The binder covers a largely helical face of adenylate kinase from Nitrososphaeria, along with neighbouring strands and loops. This surface mixes aromatic and aliphatic side chains with charged ones. Structures and outcomes alike are computed rather than measured, with each mutation's effect inferred from the predicted interface.

The target sequence is: MTKRVIIVGIPGVGKSTVIADVHDQLSERGIDTKMAEFGKIMFDQAKLMSINNRDQLRKLSIEQQKTLQEMTANMINSFGNDVVLIDTHLLISTDNGFYPGMPIKLLNIINPTHLILITATAQEIQSRRENDNSRQRDLFSIDRIERDLRLSESMISTSSIITGCPFYIIQNSTNQIQGATNAICKIILGK

The starting design, a 63-residue minibinder with three helices, is: MTNKEKIEEIERLASELMKKSKPGDEDFSLAYFFFNSAESFKDDPSIDIEEVIELLKEKLAEK

Predicted starting complex, target first:
């Protein structure tokens, strides 16, 4: 029985590192674990349809994009590994608004077994964004980060209601990267 | 601009285009596609990242 684990977090929580560490720990235990990056799989499908140049990308219809998203969700649901770690967005934050990264139809097609939100304090996120990115256009507002954190919690709990699967909120502390990894592995293994 | 910076620019422009569009609009769907796919562009020589940036800028200018 495949465990399909959606892992999300706003930029600066260390999601990519935690997912890689979870993958490595589960693999070291002999658990057949696959990383599934939604955006990468979707783009790979677009390339198979020859939608990879300016002319075709400019003409990409609403129906084609819906088809690509559904094909991607179906592919993710079809993986027969012991664990599938799904890297995606539940929340896309803009300057004045938000967009759900994973509409209800796609969530239902994926049929996740676990929903995991990785968080950190707003101060940790701000510090990590500052260290990883020296771009002057980045927003370092603690208030903005706290708002995004609250909305990400709302989005994951709504996704839990829609899918009927449990959700978990895991804080990734600056000096405890292994702590978040270990907690997530315990969740996946049922411990 | 580095490829990392160009990818981040695509994500920024796509987010702005989604903001200036409505769900169900063609531009919203296109921006959604680029936002989710941008990270994959850095490792794919079949994609001209500069052309994606130009396309998003053209769409934003129409708003």
């Amino acid at each position: 029985m495949t465990k399909r684990v959606i892992i999300v977090g706003i930029p600066g929580v260390g999601k990519s590192t935690v997912i890689a560490d979870v993958h490595d720990q589960l693999s070291e235990r002999g658990i057949d674990t696959k990383m599934a990056e939604f955006g990468k799989i979707m783009f790979d499908q677009a390339k198979l349809m020859s939608i990879n140049n300016r002319d075709q990308l400019r003409k990409l219809s609403i129906e084609q994009q819906k088809t690509l998203q559904e094909m991607t969700a179906n592919m993710i649901n079809s993986f027969g590994n012991d664990v599938v770690l799904i890297d995606t967005h539940l929340l896309i934050s803009t300057d004045n608004g938000f967009y759900p990264g994973m509409p209800i139809k796609l969530l239902n097609i994926i049929n996740p077994t676990h929903l995991i939100l990785i968080t950190a304090t707003a101060q940790e996120i701000q510090s990590r964004r500052e260290n990883d990115n020296s771009r002057q256009r980045d927003l370092f507002s603690i208030d903005r980060i706290e708002r995004d954190l609250r909305l990400s919690e709302s989005m994951i709990s709504t996704s839990s209601i829609i899918t009927g699967c449990p959700f978990y909120i895991i804080q990734n502390s600056t000096n405890q990267i292994q702590g978040a990894t270990n907690a997530i592995c315990k969740i996946i293994l049922g411990k | 601009m580095t490829n990392k910076e160009k990818i981040e620019e695509i994500e920024r422009l796509a987010s702005e285009l989604m903001k200036k569009s409505k769900p169900g609009d063609e531009d919203f769907s296109l921006a959604y596609f680029f936002f989710n796919s941008a990270e994959s562009f850095k490792d794919d020589p079949s994609i001209d990242i500069e052309e994606v940036i130009e396309l998003l800028k053209e769409k934003l200018a129409e708003k």

Each step mutates the current lead, initially the starting design, and is judged against it.

The first step changes phenylalanine 35 to tyrosine in the binder's second helix. Predicted binding after this mutation is about the same. Either ring rests on the target's His89 and Ile92, and the added hydroxyl finds no hydrogen-bond partner there. The lead keeps Phe35.

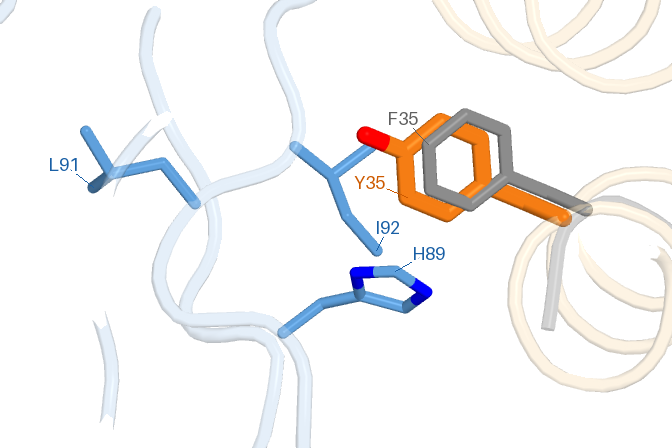
Phenylalanine 35 to tyrosine beside target His89, Leu91 and Ile92, with the old side chain in gray, the new one in orange and target residues in blue. In every panel, a dashed line is a polar contact in that particular model; the discussion ignores those that don't recur across predictions.

The next step pairs lysine 19 to glutamate, in the first helix, with glutamate 51 to aspartate, in the third. I expect these mutations to strengthen binding. Where the lysine simply lay against the target's Asn96, Glu19 hydrogen-bonds to Thr94, Asn96 and Tyr99, a polar patch that seems to suit a carboxylate. Asp51 adds a salt bridge to the existing contact with the target's Arg54. Either could account for the gain, and both enter the lead.

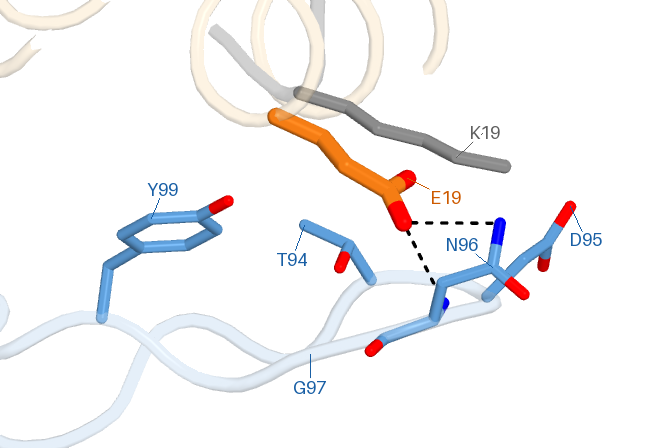
Lysine 19 to glutamate, with target Thr94, Asn96, Gly97 and Tyr99.

Serine 29 to leucine follows, in the second helix. According to the prediction, it makes the binder better at holding the target. The serine reached only the target's Gln65, whereas leucine also lies along Ile62 and Lys66, probably burying more nonpolar surface. Because it comes alone, this mutation can take the credit, and it is carried forward.

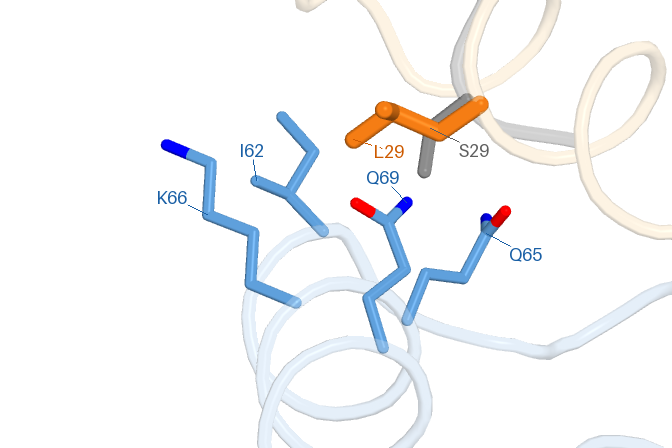
Serine 29 to leucine, with target Ile62, Gln65 and Lys66.

Serine 15 to asparagine, in the first helix, comes with glutamate 26 to arginine, in the second. Binding after this pair is computed to be stronger. Asn15 turns a marginal contact into a hydrogen bond to the backbone of the target's Ser93 and packing against Thr94. Glu26 rested on the target's Ile62, while Arg26 hydrogen-bonds to the backbone of Arg58, Lys59 and Leu60, whose carbonyls are natural partners for a guanidinium group. Both are kept, though their contributions cannot be separated.

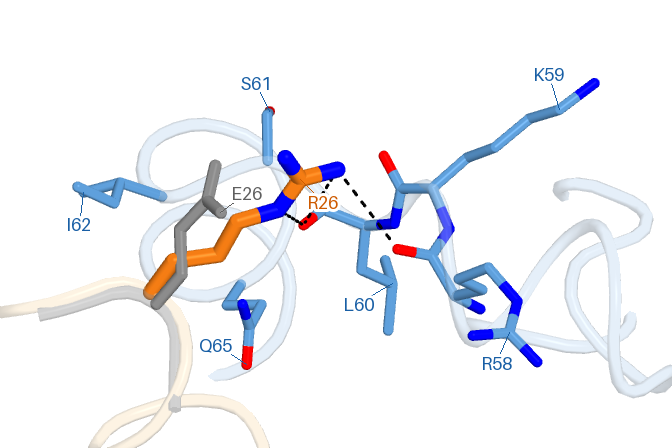
Glutamate 26 to arginine, with target Arg58, Lys59, Leu60 and Ile62.

In the loop between the binder's second and third helices, a step changes aspartate 44 to methionine and isoleucine 47 to valine. My expectation is that this weakens binding greatly. Methionine still touches the target's Phe43 but cannot replace the aspartate's salt bridge to Lys47, and the shorter valine no longer reaches Phe43. Losing both a charge pair and a hydrophobic contact plausibly loosens this loop's hold. Neither mutation is retained.

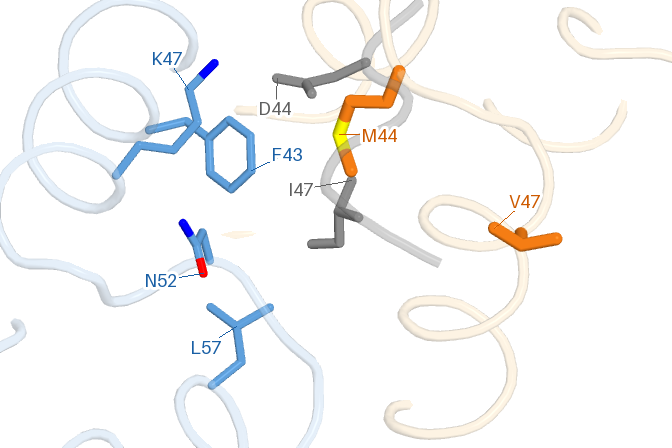
Aspartate 44 to methionine and isoleucine 47 to valine, with target Phe43 and Lys47.

Tyrosine 32 to tryptophan and asparagine 36 to methionine lie a turn apart on the second helix. The prediction is that they improve the binder's hold on the target. Trp32 preserves the tyrosine's contact with the target's Gln69 and its hydrogen bond to the Gly101 backbone, while trading Ile92 for Phe38, Met42 and Leu106. The larger indole appears to fill this hydrophobic pocket more fully. Met36 settles against the target's His89, which asparagine only grazed. The pair joins the lead.

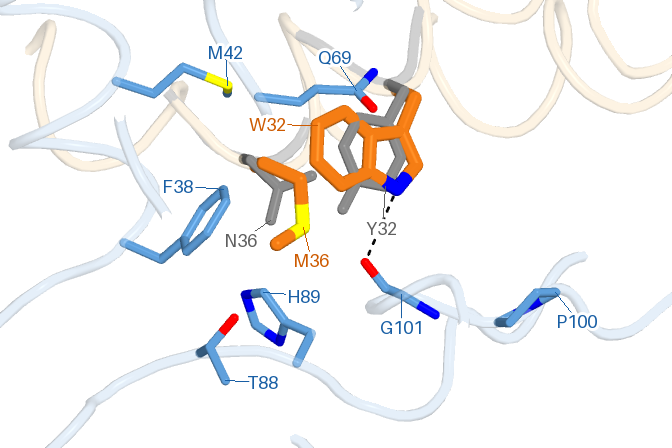
Tyrosine 32 to tryptophan and asparagine 36 to methionine, with target Phe38, Met42, Gln69, His89 and Gly101.

On the same helix, leucine 29 to phenylalanine is combined with phenylalanine 33 to tyrosine. Modelled binding after these mutations is weaker. Phe29 keeps the target's Ile62 and Gln65 and adds Lys66. Tyr33 stays against the target's Met42, Ala46 and Leu57 but exchanges Phe43 and Leu60 for Leu68. A hydroxyl may be costly in such nonpolar surroundings, although the bulkier ring at 29 could also be responsible. The lead is unchanged.

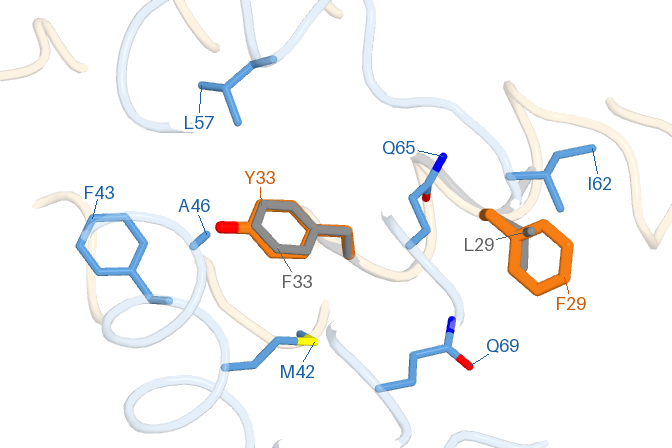
Leucine 29 to phenylalanine and phenylalanine 33 to tyrosine, with target Met42, Phe43, Leu57, Ile62 and Gln65.

Another step changes phenylalanine 33 to valine and isoleucine 47 to glutamate. I expect this combination to weaken binding severely. Phe33 spans the target's Met42, Phe43, Ala46, Leu57 and Leu60, of which valine reaches only Met42. In the binder's loop, Glu47 abandons the isoleucine's contact with the target's Phe43. Both mutations strip hydrophobic packing from the same region, a likely cause of the decline, and both are discarded.

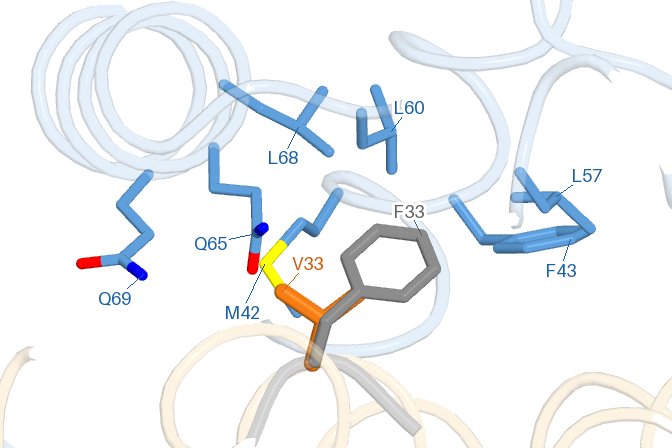
Phenylalanine 33 to valine, with target Met42, Phe43, Leu57 and Leu60.

Lysine 4 to arginine and asparagine 15 to aspartate, both in the first helix, accompany tryptophan 32 to tyrosine. According to the prediction, they leave the binder worse at holding the target. Position 4 remains peripheral, but Asp15 loses the hydrogen bond to the target's Ser93 backbone. Tyr32 still bonds to the target's Gly101 and regains Ile92, yet withdraws from Phe38, Met42 and Leu106. The emptier pocket is a reasonable suspect, though it is not isolated here. None is adopted.

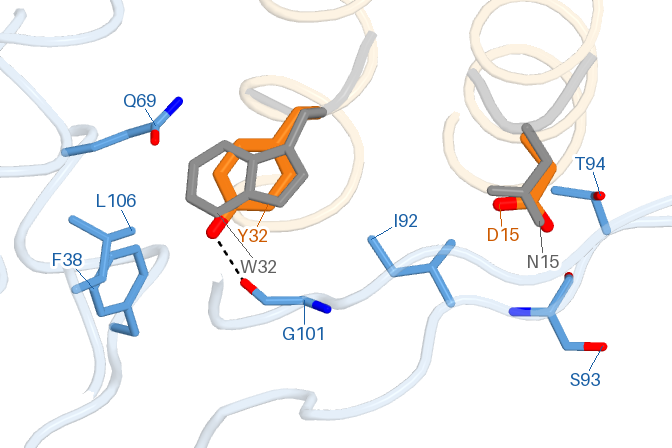
Tryptophan 32 to tyrosine and asparagine 15 to aspartate, with target Phe38, Ser93, Thr94, Gly101 and Leu106.

The following step makes glutamate 19 to aspartate, tryptophan 32 to leucine and methionine 36 to lysine. Binding after these mutations is predicted to be weaker. Asp19 retains much of the polar network, losing the bond to the target's Gly97. Leu32 hardly engages the target, and Lys36 leaves His89 to take over some of the tryptophan's partners, including Phe38, Met42 and Gly101. A flexible, charged chain is probably a poor substitute for an indole there. The lead stands.

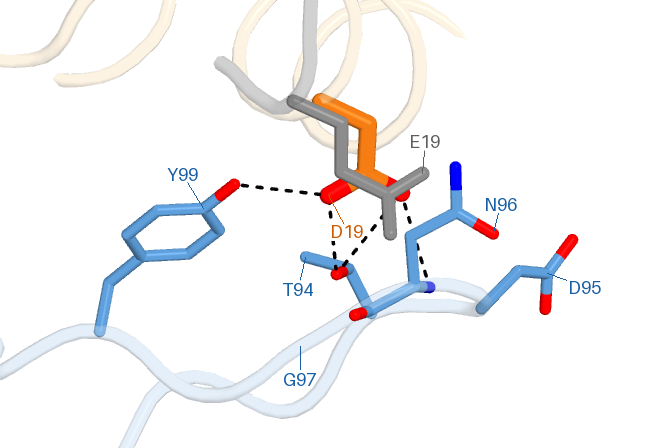
Glutamate 19 to aspartate, with target Thr94, Asn96, Gly97 and Tyr99.

Within the second helix, leucine 30 to isoleucine is paired with tryptophan 32 to tyrosine. My reading of the prediction is that this weakens binding. Ile30 reproduces the leucine's packing on the target's Leu60 and its backbone hydrogen bond to Gln65, whereas Tyr32 again gives up Phe38, Met42 and Leu106. This strengthens the case for tryptophan, although a β-branched residue in the helix may carry its own cost. The lead keeps Leu30 and Trp32.

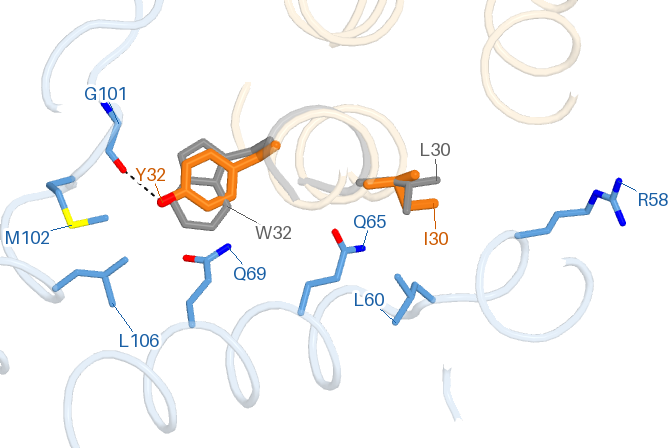
Tryptophan 32 to tyrosine and leucine 30 to isoleucine, with target Leu60, Gln65, Gln69, Gly101 and Leu106.

Glutamate 8 to leucine, in the first helix, is tried with leucine 29 to serine and phenylalanine 34 to serine. The resulting binder is computed to be worse at holding the target. Leu8 gains packing on the target's Ser134 and Arg135, but Ser29 lets go of Ile62 and Ser34 of Leu57. The losses on the binder's second helix seem to outweigh the gain, consistent with the earlier benefit of Leu29 alone. All three are set aside.

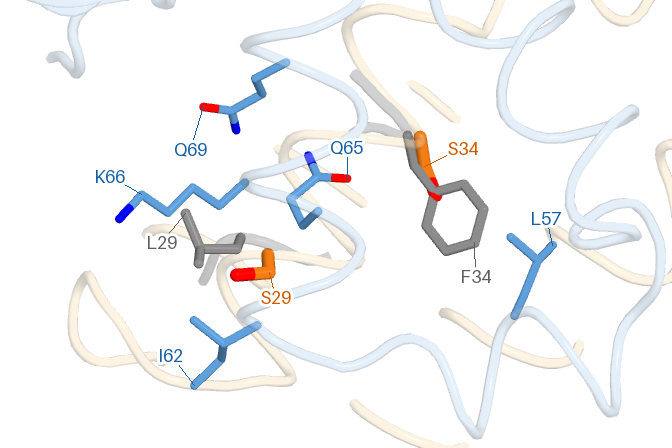
Leucine 29 to serine and phenylalanine 34 to serine, with target Leu57, Ile62 and Gln65.

Asparagine 15 to alanine comes next, with phenylalanine 34 to leucine and serine 40 to alanine in the second helix. Predicted binding after these mutations is stronger. Leu34 maintains the contact with the target's Leu57, and Ala40 touches Phe43 as well as Lys40. Ala15 forfeits the hydrogen bond to the target's Ser93, which is evidently dispensable, while the binder's Glu5 and Glu8 pick up the target's Ser134. These modest shifts do not fully explain the gain, and alanine's preference for helices may contribute. All three pass into the lead.

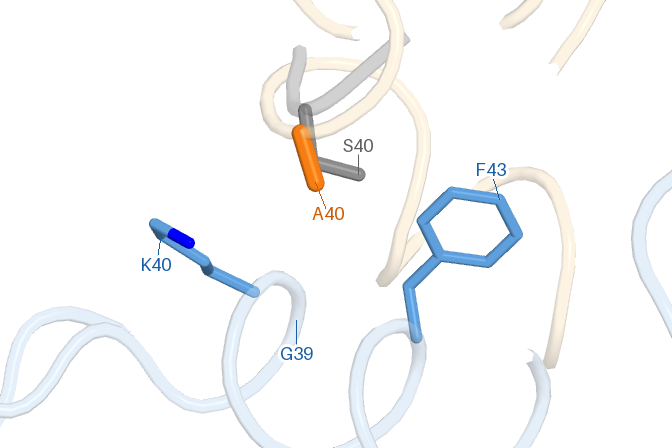
Serine 40 to alanine, with target Gly39, Lys40 and Phe43.

A further step combines glycine 24 to isoleucine and serine 46 to glutamine, in separate loops, with leucine 55 to tryptophan, in the third helix. I expect these to weaken binding greatly. Position 24 stays marginal, Gln46 still hydrogen-bonds to the target's Asn52, and Trp55 keeps Leu57 and Arg58 but loses Arg54. The binder's first helix also releases the target's Ser134. The contacts hardly explain so large a fall; replacing a loop glycine or crowding position 55 may strain the binder. None is kept.

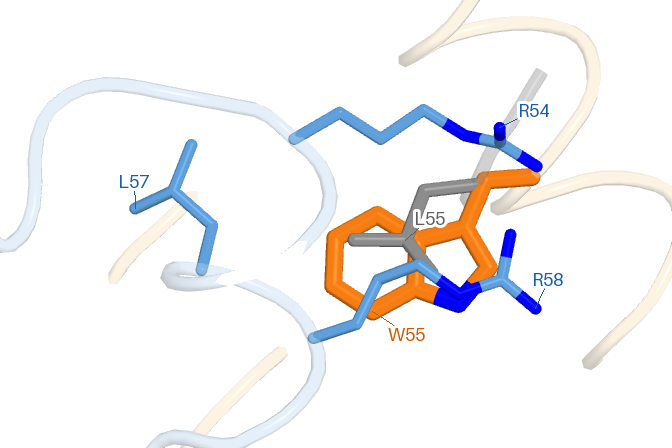
Leucine 55 to tryptophan, with target Arg54, Leu57 and Arg58.

Aspartate 44 to tyrosine is then joined by glutamate 54 to histidine, in the third helix. According to the prediction, they reduce the binder's hold on the target. Tyr44 preserves packing on the target's Phe43 and Lys47 and replaces a like-charge encounter with the target's own Asp44 by a hydrogen bond. His54 bonds to the target's Arg54, which the glutamate scarcely met. These additions apparently fail to offset the lost salt bridge to the target's Lys47, and the lead remains as it was.

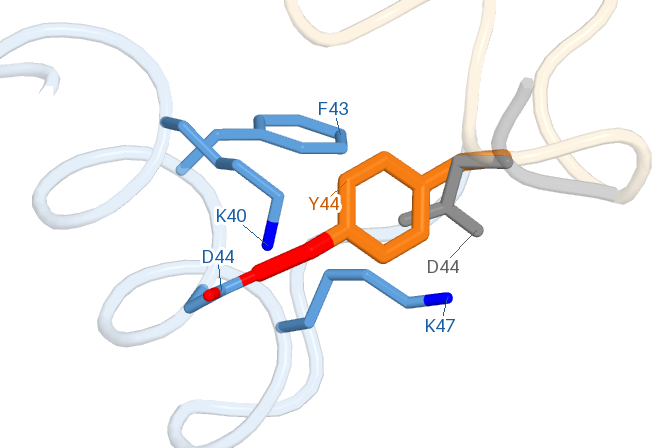
Aspartate 44 to tyrosine, with target Phe43, Asp44 and Lys47.

Aspartate 44 to isoleucine is tested with glutamate 58 to valine, in the third helix. Binding after this pair is modelled as far weaker. Ile44 retains only the target's Phe43, and Val58 has no lasting contact where the glutamate bridged the target's Arg54 and Arg58. Removing both carboxylates leaves basic target residues without these partners, which probably explains the fall. Both acidic residues stay in the lead.

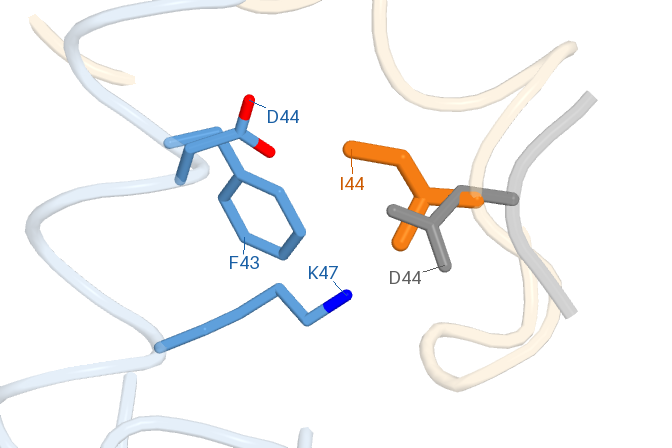
Aspartate 44 to isoleucine, with target Phe43, Asp44 and Lys47.

Phenylalanine 28 to alanine, in the second helix, comes with leucine 60 to isoleucine, in the third. My expectation is that binding is essentially unchanged. Ala28 loses the ring's contact with the target's Tyr99, while the binder's position 60 stays clear of the target either way. That aromatic contact therefore seems to contribute little. The lead is retained.

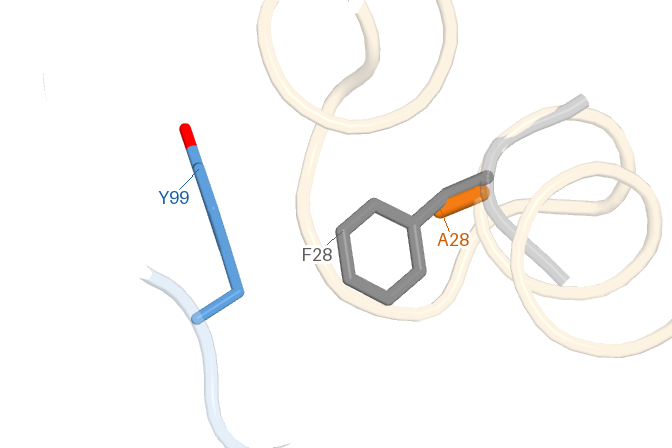
Phenylalanine 28 to alanine, beside target Tyr99.

The best design overall is thus the lead that acquired Ala15, Leu34 and Ala40, while inheriting Glu19, Arg26, Leu29, Trp32, Met36 and Asp51. Its interface is confidently predicted, and its computed binding is far stronger than at the start.

Its sequence is: MTNKEKIEEIERLAAELMEKSKPGDRDFLLAWFLFMSAEAFKDDPSIDIEDVIELLKEKLAEK

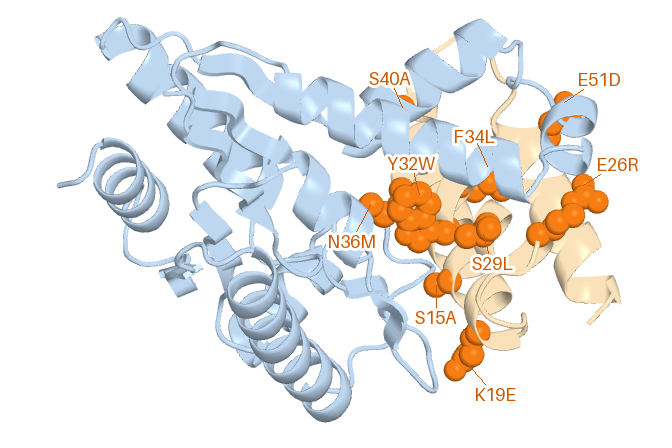
The final complex, with the target in pale blue, the binder in pale orange and side chains that differ from the start as orange spheres.

Against this target, the predictions favor a hydrophobic second helix bordered by polar anchors. At its centre, they favor tryptophan at binder position 32, reaching the target's Phe38, Met42 and Leu106 and bonding to Gly101; phenylalanine at 33, across Met42, Ala46 and Leu57; and leucine at 29, against Ile62 and Gln65. Nonpolar binder residues at 34, 36, 40 and 47 extend this surface. Around it, the favored designs place Glu19 at the target's Thr94 and Asn96, Arg26 at the backbone near Leu60, Asp44 opposite Lys47, and Asp51 and Glu58 by the arginines at target positions 54 and 58.

The predictions disfavor shrinking binder positions 29, 32, 33 or 47, making 33 or 34 polar, and neutralizing 44 or 58. They tolerate tyrosine at 35 and alanine at 28, and do not require a hydrogen bond from 15. Apart from those at 29 and 35, every mutation arrives with others, so most of these preferences remain inferences from combinations.